# A minibinder for a Roseibium FG-GAP repeat protein

Our target is an FG-GAP repeat protein from Roseibium, and the sequence we work with may be just one domain of it.

Here is the target: MNFANSRILLFALTASFTPLCFAHMPAYAYSNATIYLMDQEISAACGDRGGNWDATSIFEADLNGDGRTDLILDHSGISCNGAPVLSPECGMQVCSIKTYIRRDGLLKPVGERLGSILRMISASPPTFEVMNHGGSTTTWIPGP

And here is our starting minibinder, 63 residues long: MDKIEIKLPNGLTAIAERLKDKDKAKLLKIIDKDGDILMESKYEFDLDDPRKEVEDYIAQFAD

The predicted pose of the binder on its target:
Amino acid sequence: MNFANSRILLFALTASFTPLCFAHMPAYAYSNATIYLMDQEISAACGDRGGNWDATSIFEADLNGDGRTDLILDHSGISCNGAPVLSPECGMQVCSIKTYIRRDGLLKPVGERLGSILRMISASPPTFEVMNHGGSTTTWIPGP
Amino acid sequence: MDKIEIKLPNGLTAIAERLKDKDKAKLLKIIDKDGDILMESKYEFDLDDPRKEVEDYIAQFAD
Repeated sequence: MNFANSRILLFALTASFTPLCFAHMPAYAYSNATIYLMDQEISAACGDRGGNWDATSIFEADLNGDGRTDLILDHSGISCNGAPVLSPECGMQVCSIKTYIRRDGLLKPVGERLGSILRMISASPPTFEVMNHGGSTTTWIPGP
Repeated sequence: MDKIEIKLPNGLTAIAERLKDKDKAKLLKIIDKDGDILMESKYEFDLDDPRKEVEDYIAQFAD
């Protein structure tokens, strides 16, 4: 009995090494409302062709300082299957950037602008370098 | 085909339309207390307990 319990502990340690039973899919997980909006934007942009998001164009961050995670989606990150590959919300150089604020577990659309997000410069407050049409850049703080 | 308004917690309202040949409705949108759309949908549900059906559906997409 005690050796069986020791064998169970050894299996528990081995299980901690080998069969990790927490996330079976240890990938980055977006919030449910983010996944909903990503899918909505693919459907709107690509229709029945479907498409994919570039993860570098999806930003989950607290934009308004309320401690809840908000969302920015940059359409430059959409690649539609088939042709045309680009979202119809993209012009020659820049695309729609959409901002959403968390409300009651969902994400409320609060703004759109044109640009291409080059990077997040700061996380507190969330601050972005955005390329404008013509190649100039702007420091953008999307929060109120 | 009548519009159905379903009151939800936190000042949210579901707007649905009754389906003609069944005791069912189609969820069209969720609006907040200011009338702004938070979610659009084509989800069809039974009218036996419409608040529960809509709350359970929204829970899949909420945090």

The site has two sides. One is a mostly helical stretch of the target, with S31, N32, A33, Y36 and Q40. The other runs from R102 to P109, two strand segments joined by a turn at D104 and G105. Everything you will see, structures and binding effects alike, comes from computation, with nothing measured.

At the start, the binder's D32, D34 and D36 form salt bridges with target K108. Its fourth strand, carrying L38, M39 and E40, reaches both sides of the site, and its helix runs into a C-terminal D63 near target N32 and R102. We build each variant on the current lead, meaning the best design so far, and compare it with that lead.

## The binder's helix and C-terminus

We begin with N10->H, L38->F and F61->Y. Due to these substitutions, the predicted interaction is badly undermined. In the starting binder, N10 only grazes target D104, L38 rests on target L106 and K108, and F61 lies against target Y36. The variant cannot be placed on the target with any confidence. Each new side chain is larger, so crowding is possible, but we cannot say which is responsible.

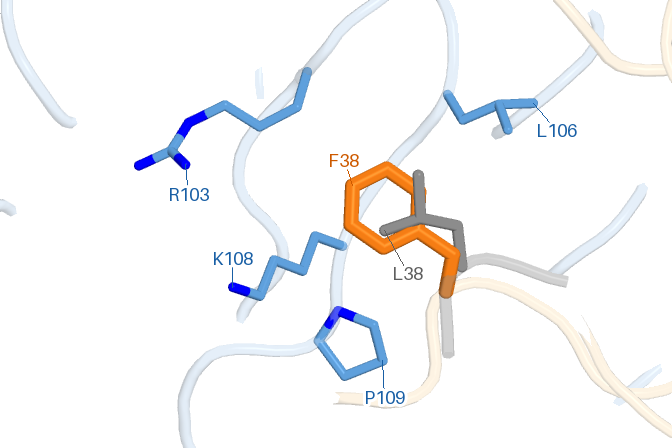
Binder L38->F beside target R103, L106, K108 and P109, with the old side chain gray, the new one orange and the target's residues blue. These views use one predicted model apiece and draw its polar contacts as dashes; some don't hold up in repeat predictions, and the text doesn't count them.

Next come D34->S, F61->H and D63->A. Probably, going by the model, they leave the binder holding the target far less tightly. Serine lacks the charge with which D34 pairs with target K108, and histidine is a more polar neighbour for target Y36. Alanine cannot supply the side-chain hydrogen bonds of D63 or its salt bridge to target R102. No reliable complex emerges, and any of these changes could contribute.

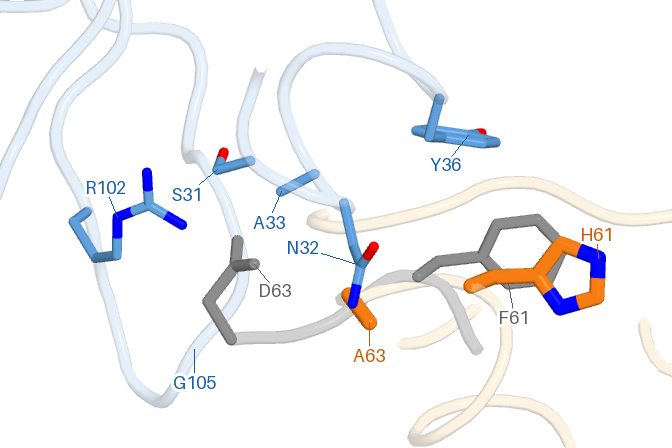
Binder D63->A and F61->H, laid onto the earlier design's pose, near target S31, N32, A33, Y36 and R102.

D63->E on its own: a worse binder, by prediction. The aspartate hydrogen-bonds to target S31 and the backbone of N32 and A33, and pairs with R102. Glutamate keeps only hydrogen bonds to target R102 and G105, both involving backbone, and binder A62 also loses touch with target L106. The charge is the same, so the extra methylene seems to carry the carboxylate past its partners.

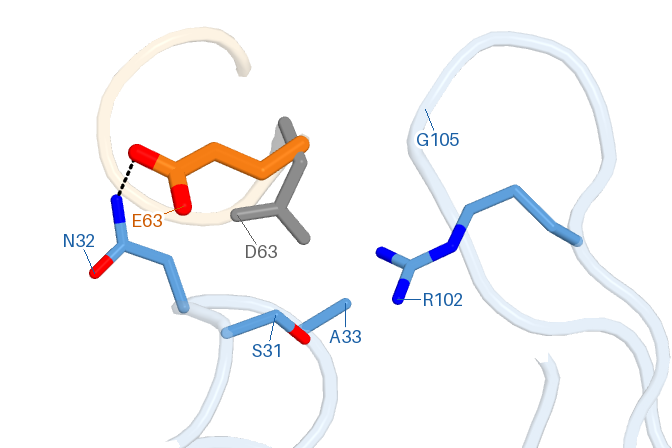
Binder D63->E with target S31, N32, A33, R102 and G105.

A note on D32->E, F61->Y and D63->P together: predicted binding goes down sharply. The first lengthens an acid that pairs with target K108, and the second adds a hydroxyl to the ring beside target Y36. Proline has neither a polar side chain nor a backbone NH to offer the target. That is a plausible cause, but the model finds no convincing arrangement, and the effects stay entangled.

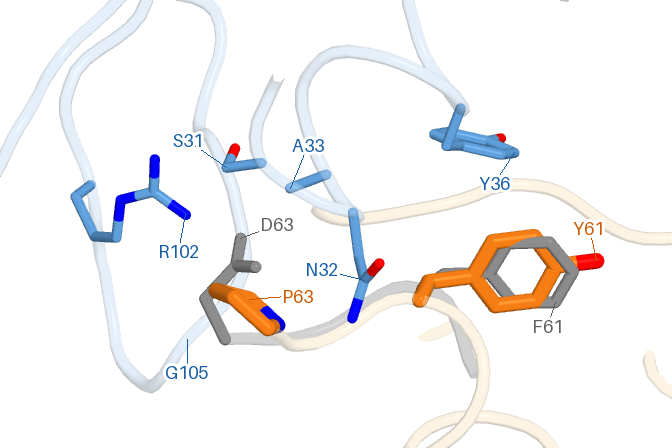
Binder D63->P and F61->Y, laid onto the earlier design's pose, near target S31, N32, A33, Y36 and R102.

The thing to know about A62->V is that it weakens the predicted interaction. Like alanine, valine sits against target G105 and L106 and keeps a backbone hydrogen bond to target N32, so the contacts do not explain the loss. Perhaps a beta-branched residue, which helices tend to disfavor, fits awkwardly here.

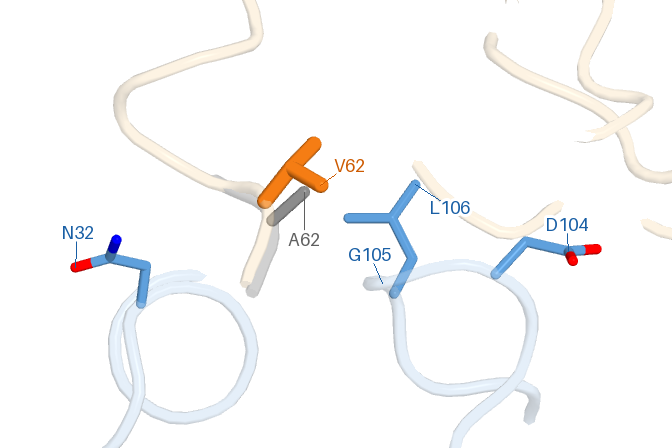
Binder A62->V with target N32, D104, G105 and L106.

What R51->Q produces, where the target is concerned, is tighter predicted binding. Neither side chain at this helix position makes a lasting contact with the target, so any effect is presumably indirect. Removing a positive charge might suit a site that displays arginines and a lysine, though that is a guess. This variant becomes the current lead.

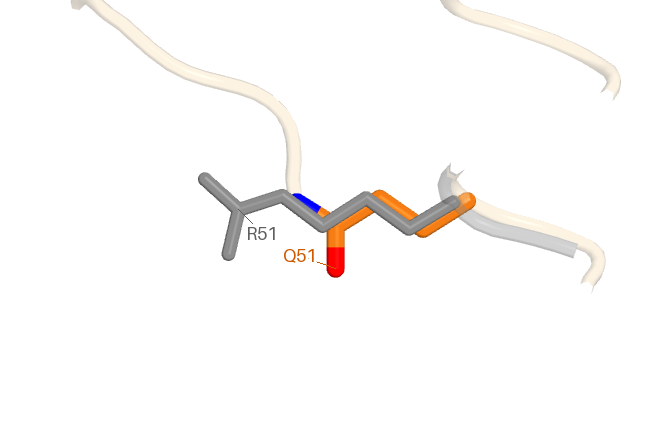
Binder R51->Q, with no target residue close enough to be drawn.

Now back to the terminus. Due to D63->L, the modelled interaction is severely undermined. Leucine is shaped much like aspartate, but its side chain can neither hydrogen-bond to target S31 and N32 nor pair with R102. The complex is no longer predicted reliably, which suggests that this spot needs a polar group.

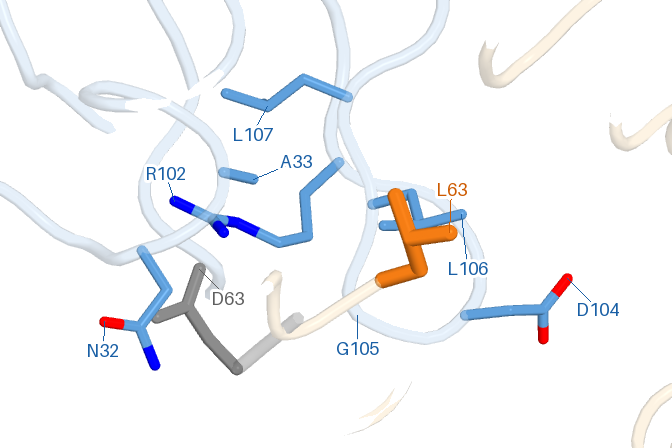
Binder D63->L, laid onto the earlier design's pose, near target N32, A33, R102 and G105.

## The fourth strand and nearby loops

Probably, I37->V leaves the binder holding the target about as tightly, as modelled. Isoleucine, in the loop just before the strand, only brushes target P109, and the smaller valine does likewise. There is apparently little to lose by trimming it. We keep the current lead.

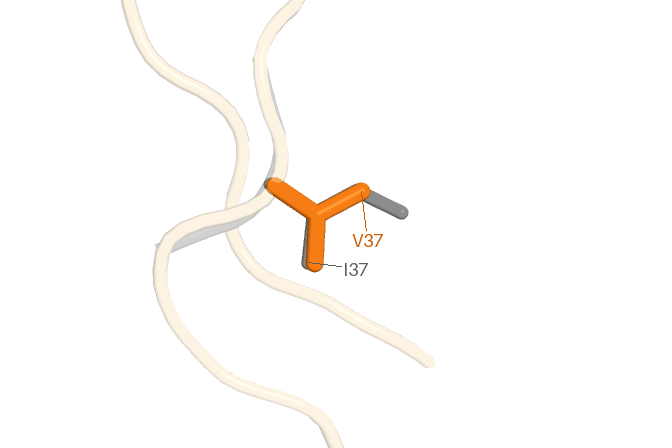
Binder I37->V, with no target residue close enough to be drawn.

I37->L, at the same position: a better binder, in the prediction. Leucine turns that glancing touch into real contact with target P109, perhaps because it branches farther from the backbone than isoleucine or valine. Binder M39 also gains target L106, and binder E40 gains a backbone hydrogen bond to target Q40. The salt bridge from binder D34 to target K108 disappears, so that pairing looks dispensable. We carry L37 forward.

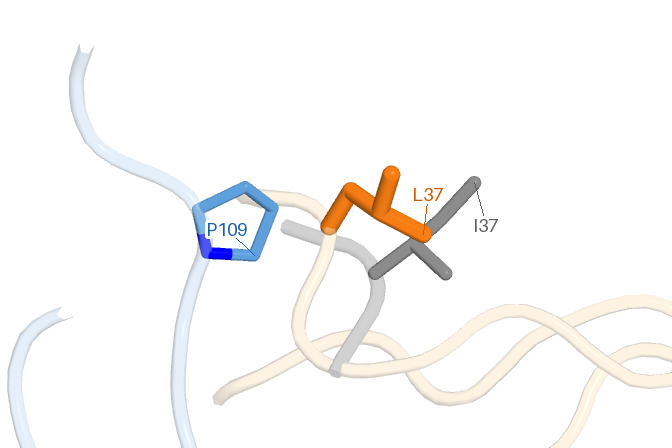
Binder I37->L beside target P109.

A note on D49->E: computed binding stays roughly put. Neither acid at this loop position has a steady partner on the target, and the charge is unchanged. We stay with aspartate.

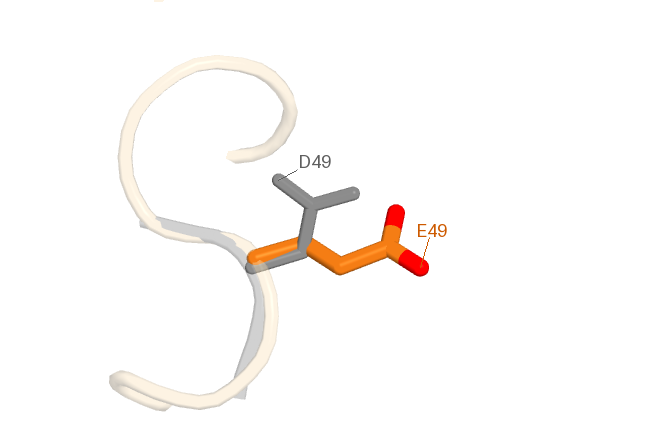
Binder D49->E, with no target residue close enough to be drawn.

The thing to know about L38->F, this time alone, is that it greatly weakens the predicted interaction. The ring still meets target L106 and K108 and even adds R103. But binder L12 loses target D104, and binder M39 loses target L106. My reading is that the larger group pushes its neighbours off the surface. It may also have contributed to the result for our first variant.

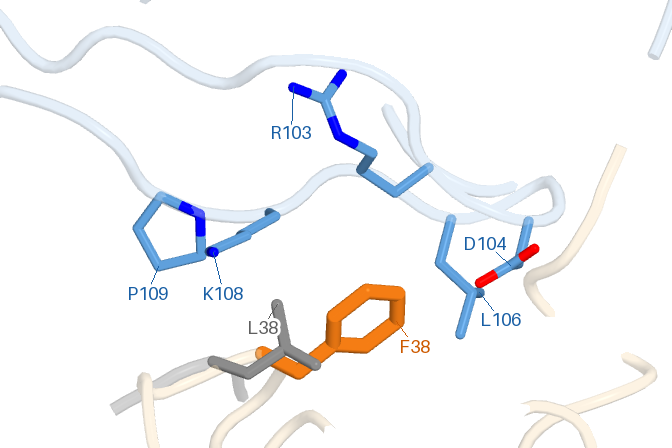
Binder L38->F with target R103, D104, L106, K108 and P109.

## The C-terminus and the rim of the site

What F61->W, A62->V and D63->F produce together is much weaker predicted binding. All three add bulk where the binder meets target N32, Y36, G105 and L106, and phenylalanine removes the polar side chain at the terminus. The model cannot settle on a placement. Valine is already unfavorable alone, but we cannot separate out the tryptophan or the phenylalanine.

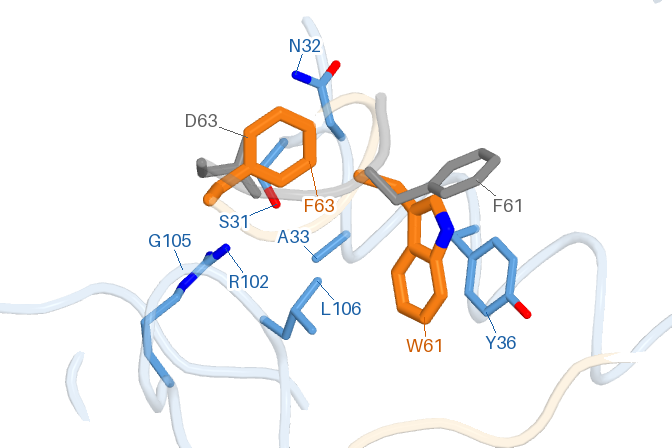
Binder D63->F and F61->W, laid onto the earlier design's pose, near target N32, A33, Y36, R102 and L106.

Now take L12->V, K42->E and D63->T. Due to this combination, the predicted interaction is reinforced. V12 keeps the contact that leucine makes with target D104, and E42 just reaches target Y36, where lysine has no steady contact. T63 gives up the aspartate's wider network, including the R102 salt bridge, and hydrogen-bonds to target N32, with a backbone-to-backbone bond as well.

The surroundings adjust too. Binder I30 gains target L106, while binder Q60 and F61 engage target N32. Binder F61 loses its backbone bond to target A33, and A62 leaves target G105. A short polar side chain seems to allow a different seating of the helix end, but no single substitution can take the credit. All three go into the current lead.

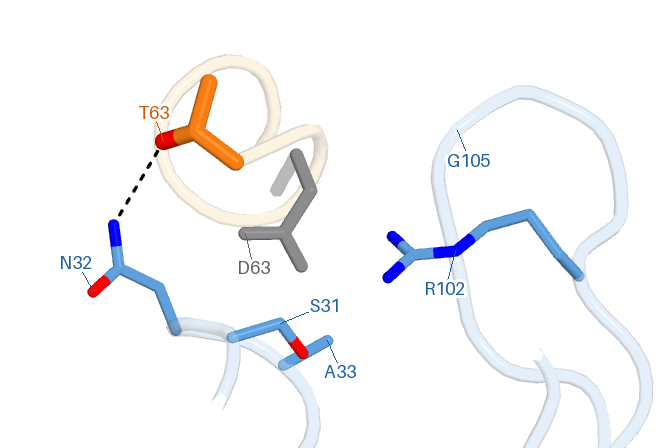
Binder D63->T with target S31, N32, A33, R102 and G105.

## Contacts with target K108 and Y36

Probably, D32->Y leaves the binder holding the target less tightly, according to the model. Tyrosine lies against target K108 and hydrogen-bonds to D104, but the aspartate's salt bridge to K108 is gone. Binder L37 gains contacts with target K108 and P109, while binder V12, I30 and D36 lose their close contact with target D104, L106 and K108, respectively. The ring apparently does not make up for the lost charge and the disturbance.

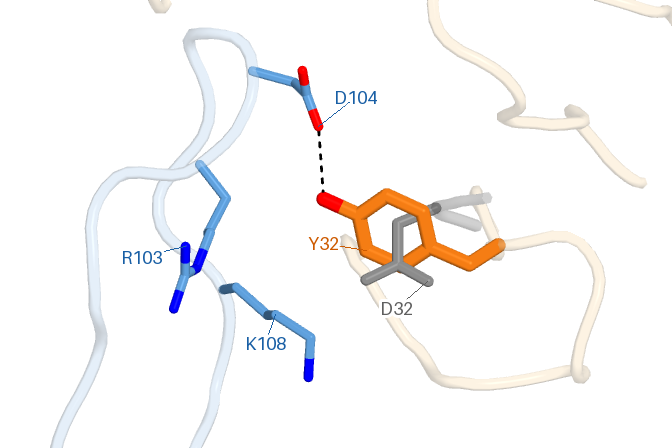
Binder D32->Y with target R103, D104 and K108.

D36->A, E40->K and I58->G together: a far worse binder, by prediction. Alanine removes the acid that pairs with target K108. Lysine reverses the charge of a residue hydrogen-bonded, through backbone, to target Y36 and Q40. Glycine removes a faint contact with target L106 and may loosen the binder's helix. With no dependable model of the complex, all three remain suspects.

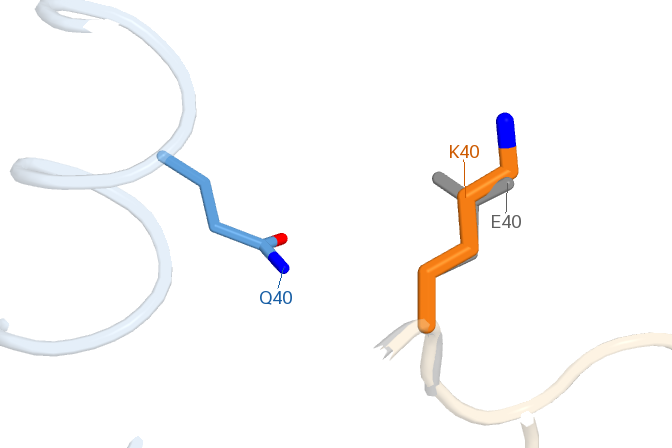
Binder E40->K, laid onto the earlier design's pose, beside target Q40.

A note on Y57->F: predicted binding goes down. The tyrosine, in the binder's helix, lightly touches target Y36. Phenylalanine keeps no steady contact, although binder I58 now settles against target L106. The hydroxyl may help position the helix, but such small contact changes explain little.

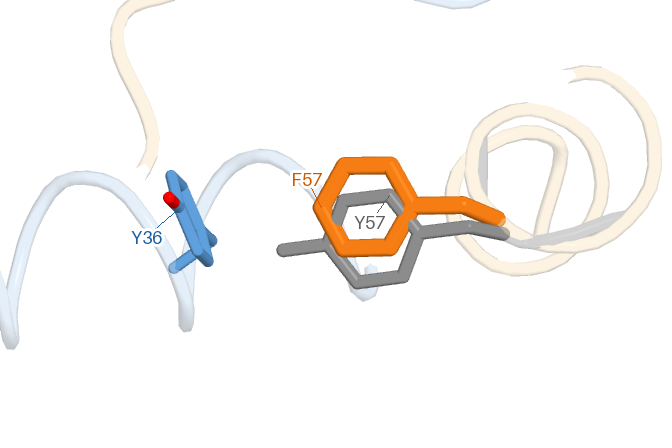
Binder Y57->F beside target Y36.

The thing to know about D32->G is that it drastically weakens the computed interaction. Glycine removes the carboxylate that pairs with target K108 and makes the binder's loop more flexible. No trustworthy bound structure comes out. As with tyrosine, the missing charge is a likely factor.

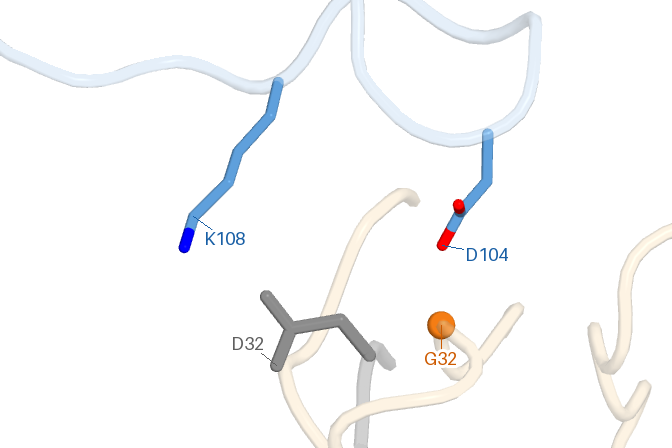
Binder D32->G, laid onto the earlier design's pose, near target D104 and K108.

What D32->E produces, where the target is concerned, is essentially unaltered predicted binding. Glutamate keeps the salt bridge to target K108 and adds one to R103, while binder N10 reaches target D104 and binder I58 meets target L106. But the longer acid also approaches the negatively charged D104, and that repulsion may cancel the gains. The current lead keeps its aspartate.

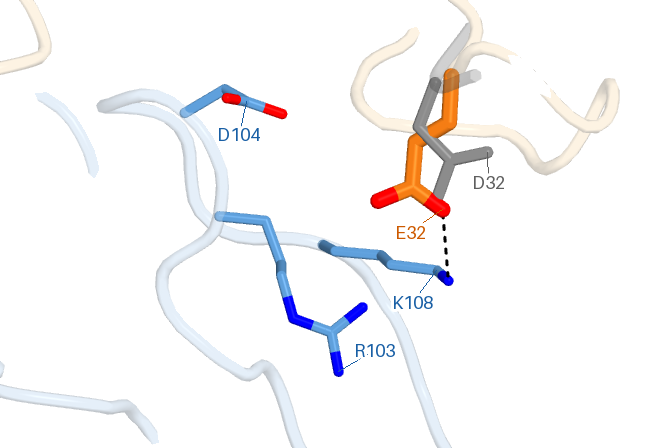
Binder D32->E with target R103, D104 and K108.

## The whole interface

Our best design overall carries L12->V, I37->L, K42->E, R51->Q and D63->T. It is predicted to bind far better than the starting design, with a confidently modelled interface.

Here is its sequence: MDKIEIKLPNGVTAIAERLKDKDKAKLLKIIDKDGDLLMESEYEFDLDDPQKEVEDYIAQFAT

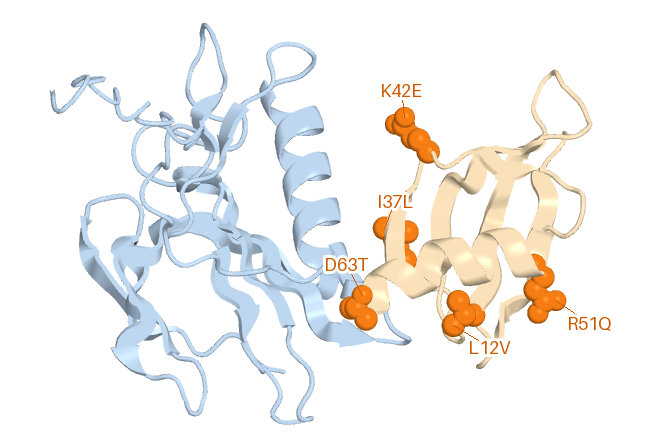
The whole final complex, with the target pale blue, the binder pale orange and the side chains that differ from the start as orange spheres.

So what does this target want? The predictions favor acids facing its K108, at binder positions 32 and 36. At 32, aspartate and glutamate do about equally well, while tyrosine and glycine fall short.

They favor a nonpolar cluster around target L106, made of binder I30, L38, M39 and F61, with M39 and F61 also meeting target Y36. Size matters here: leucine suits 38 better than phenylalanine, and alanine suits 62 better than valine. F61 is only ever replaced alongside other residues, so its tolerance remains open. At the rim, leucine is preferred at 37, tyrosine at 57 and, away from the contacts, glutamine at 51.

Finally, the predictions favor hydrogen bonds from binder E40 to target Y36 and Q40, and from binder Q60 and T63 to target N32. Position 63 appears to want a short polar side chain, aspartate or, in the combination we tried, threonine. What they advise against is a longer or greasy residue at that terminus, extra bulk beside target L106, and losing the charge at binder position 32.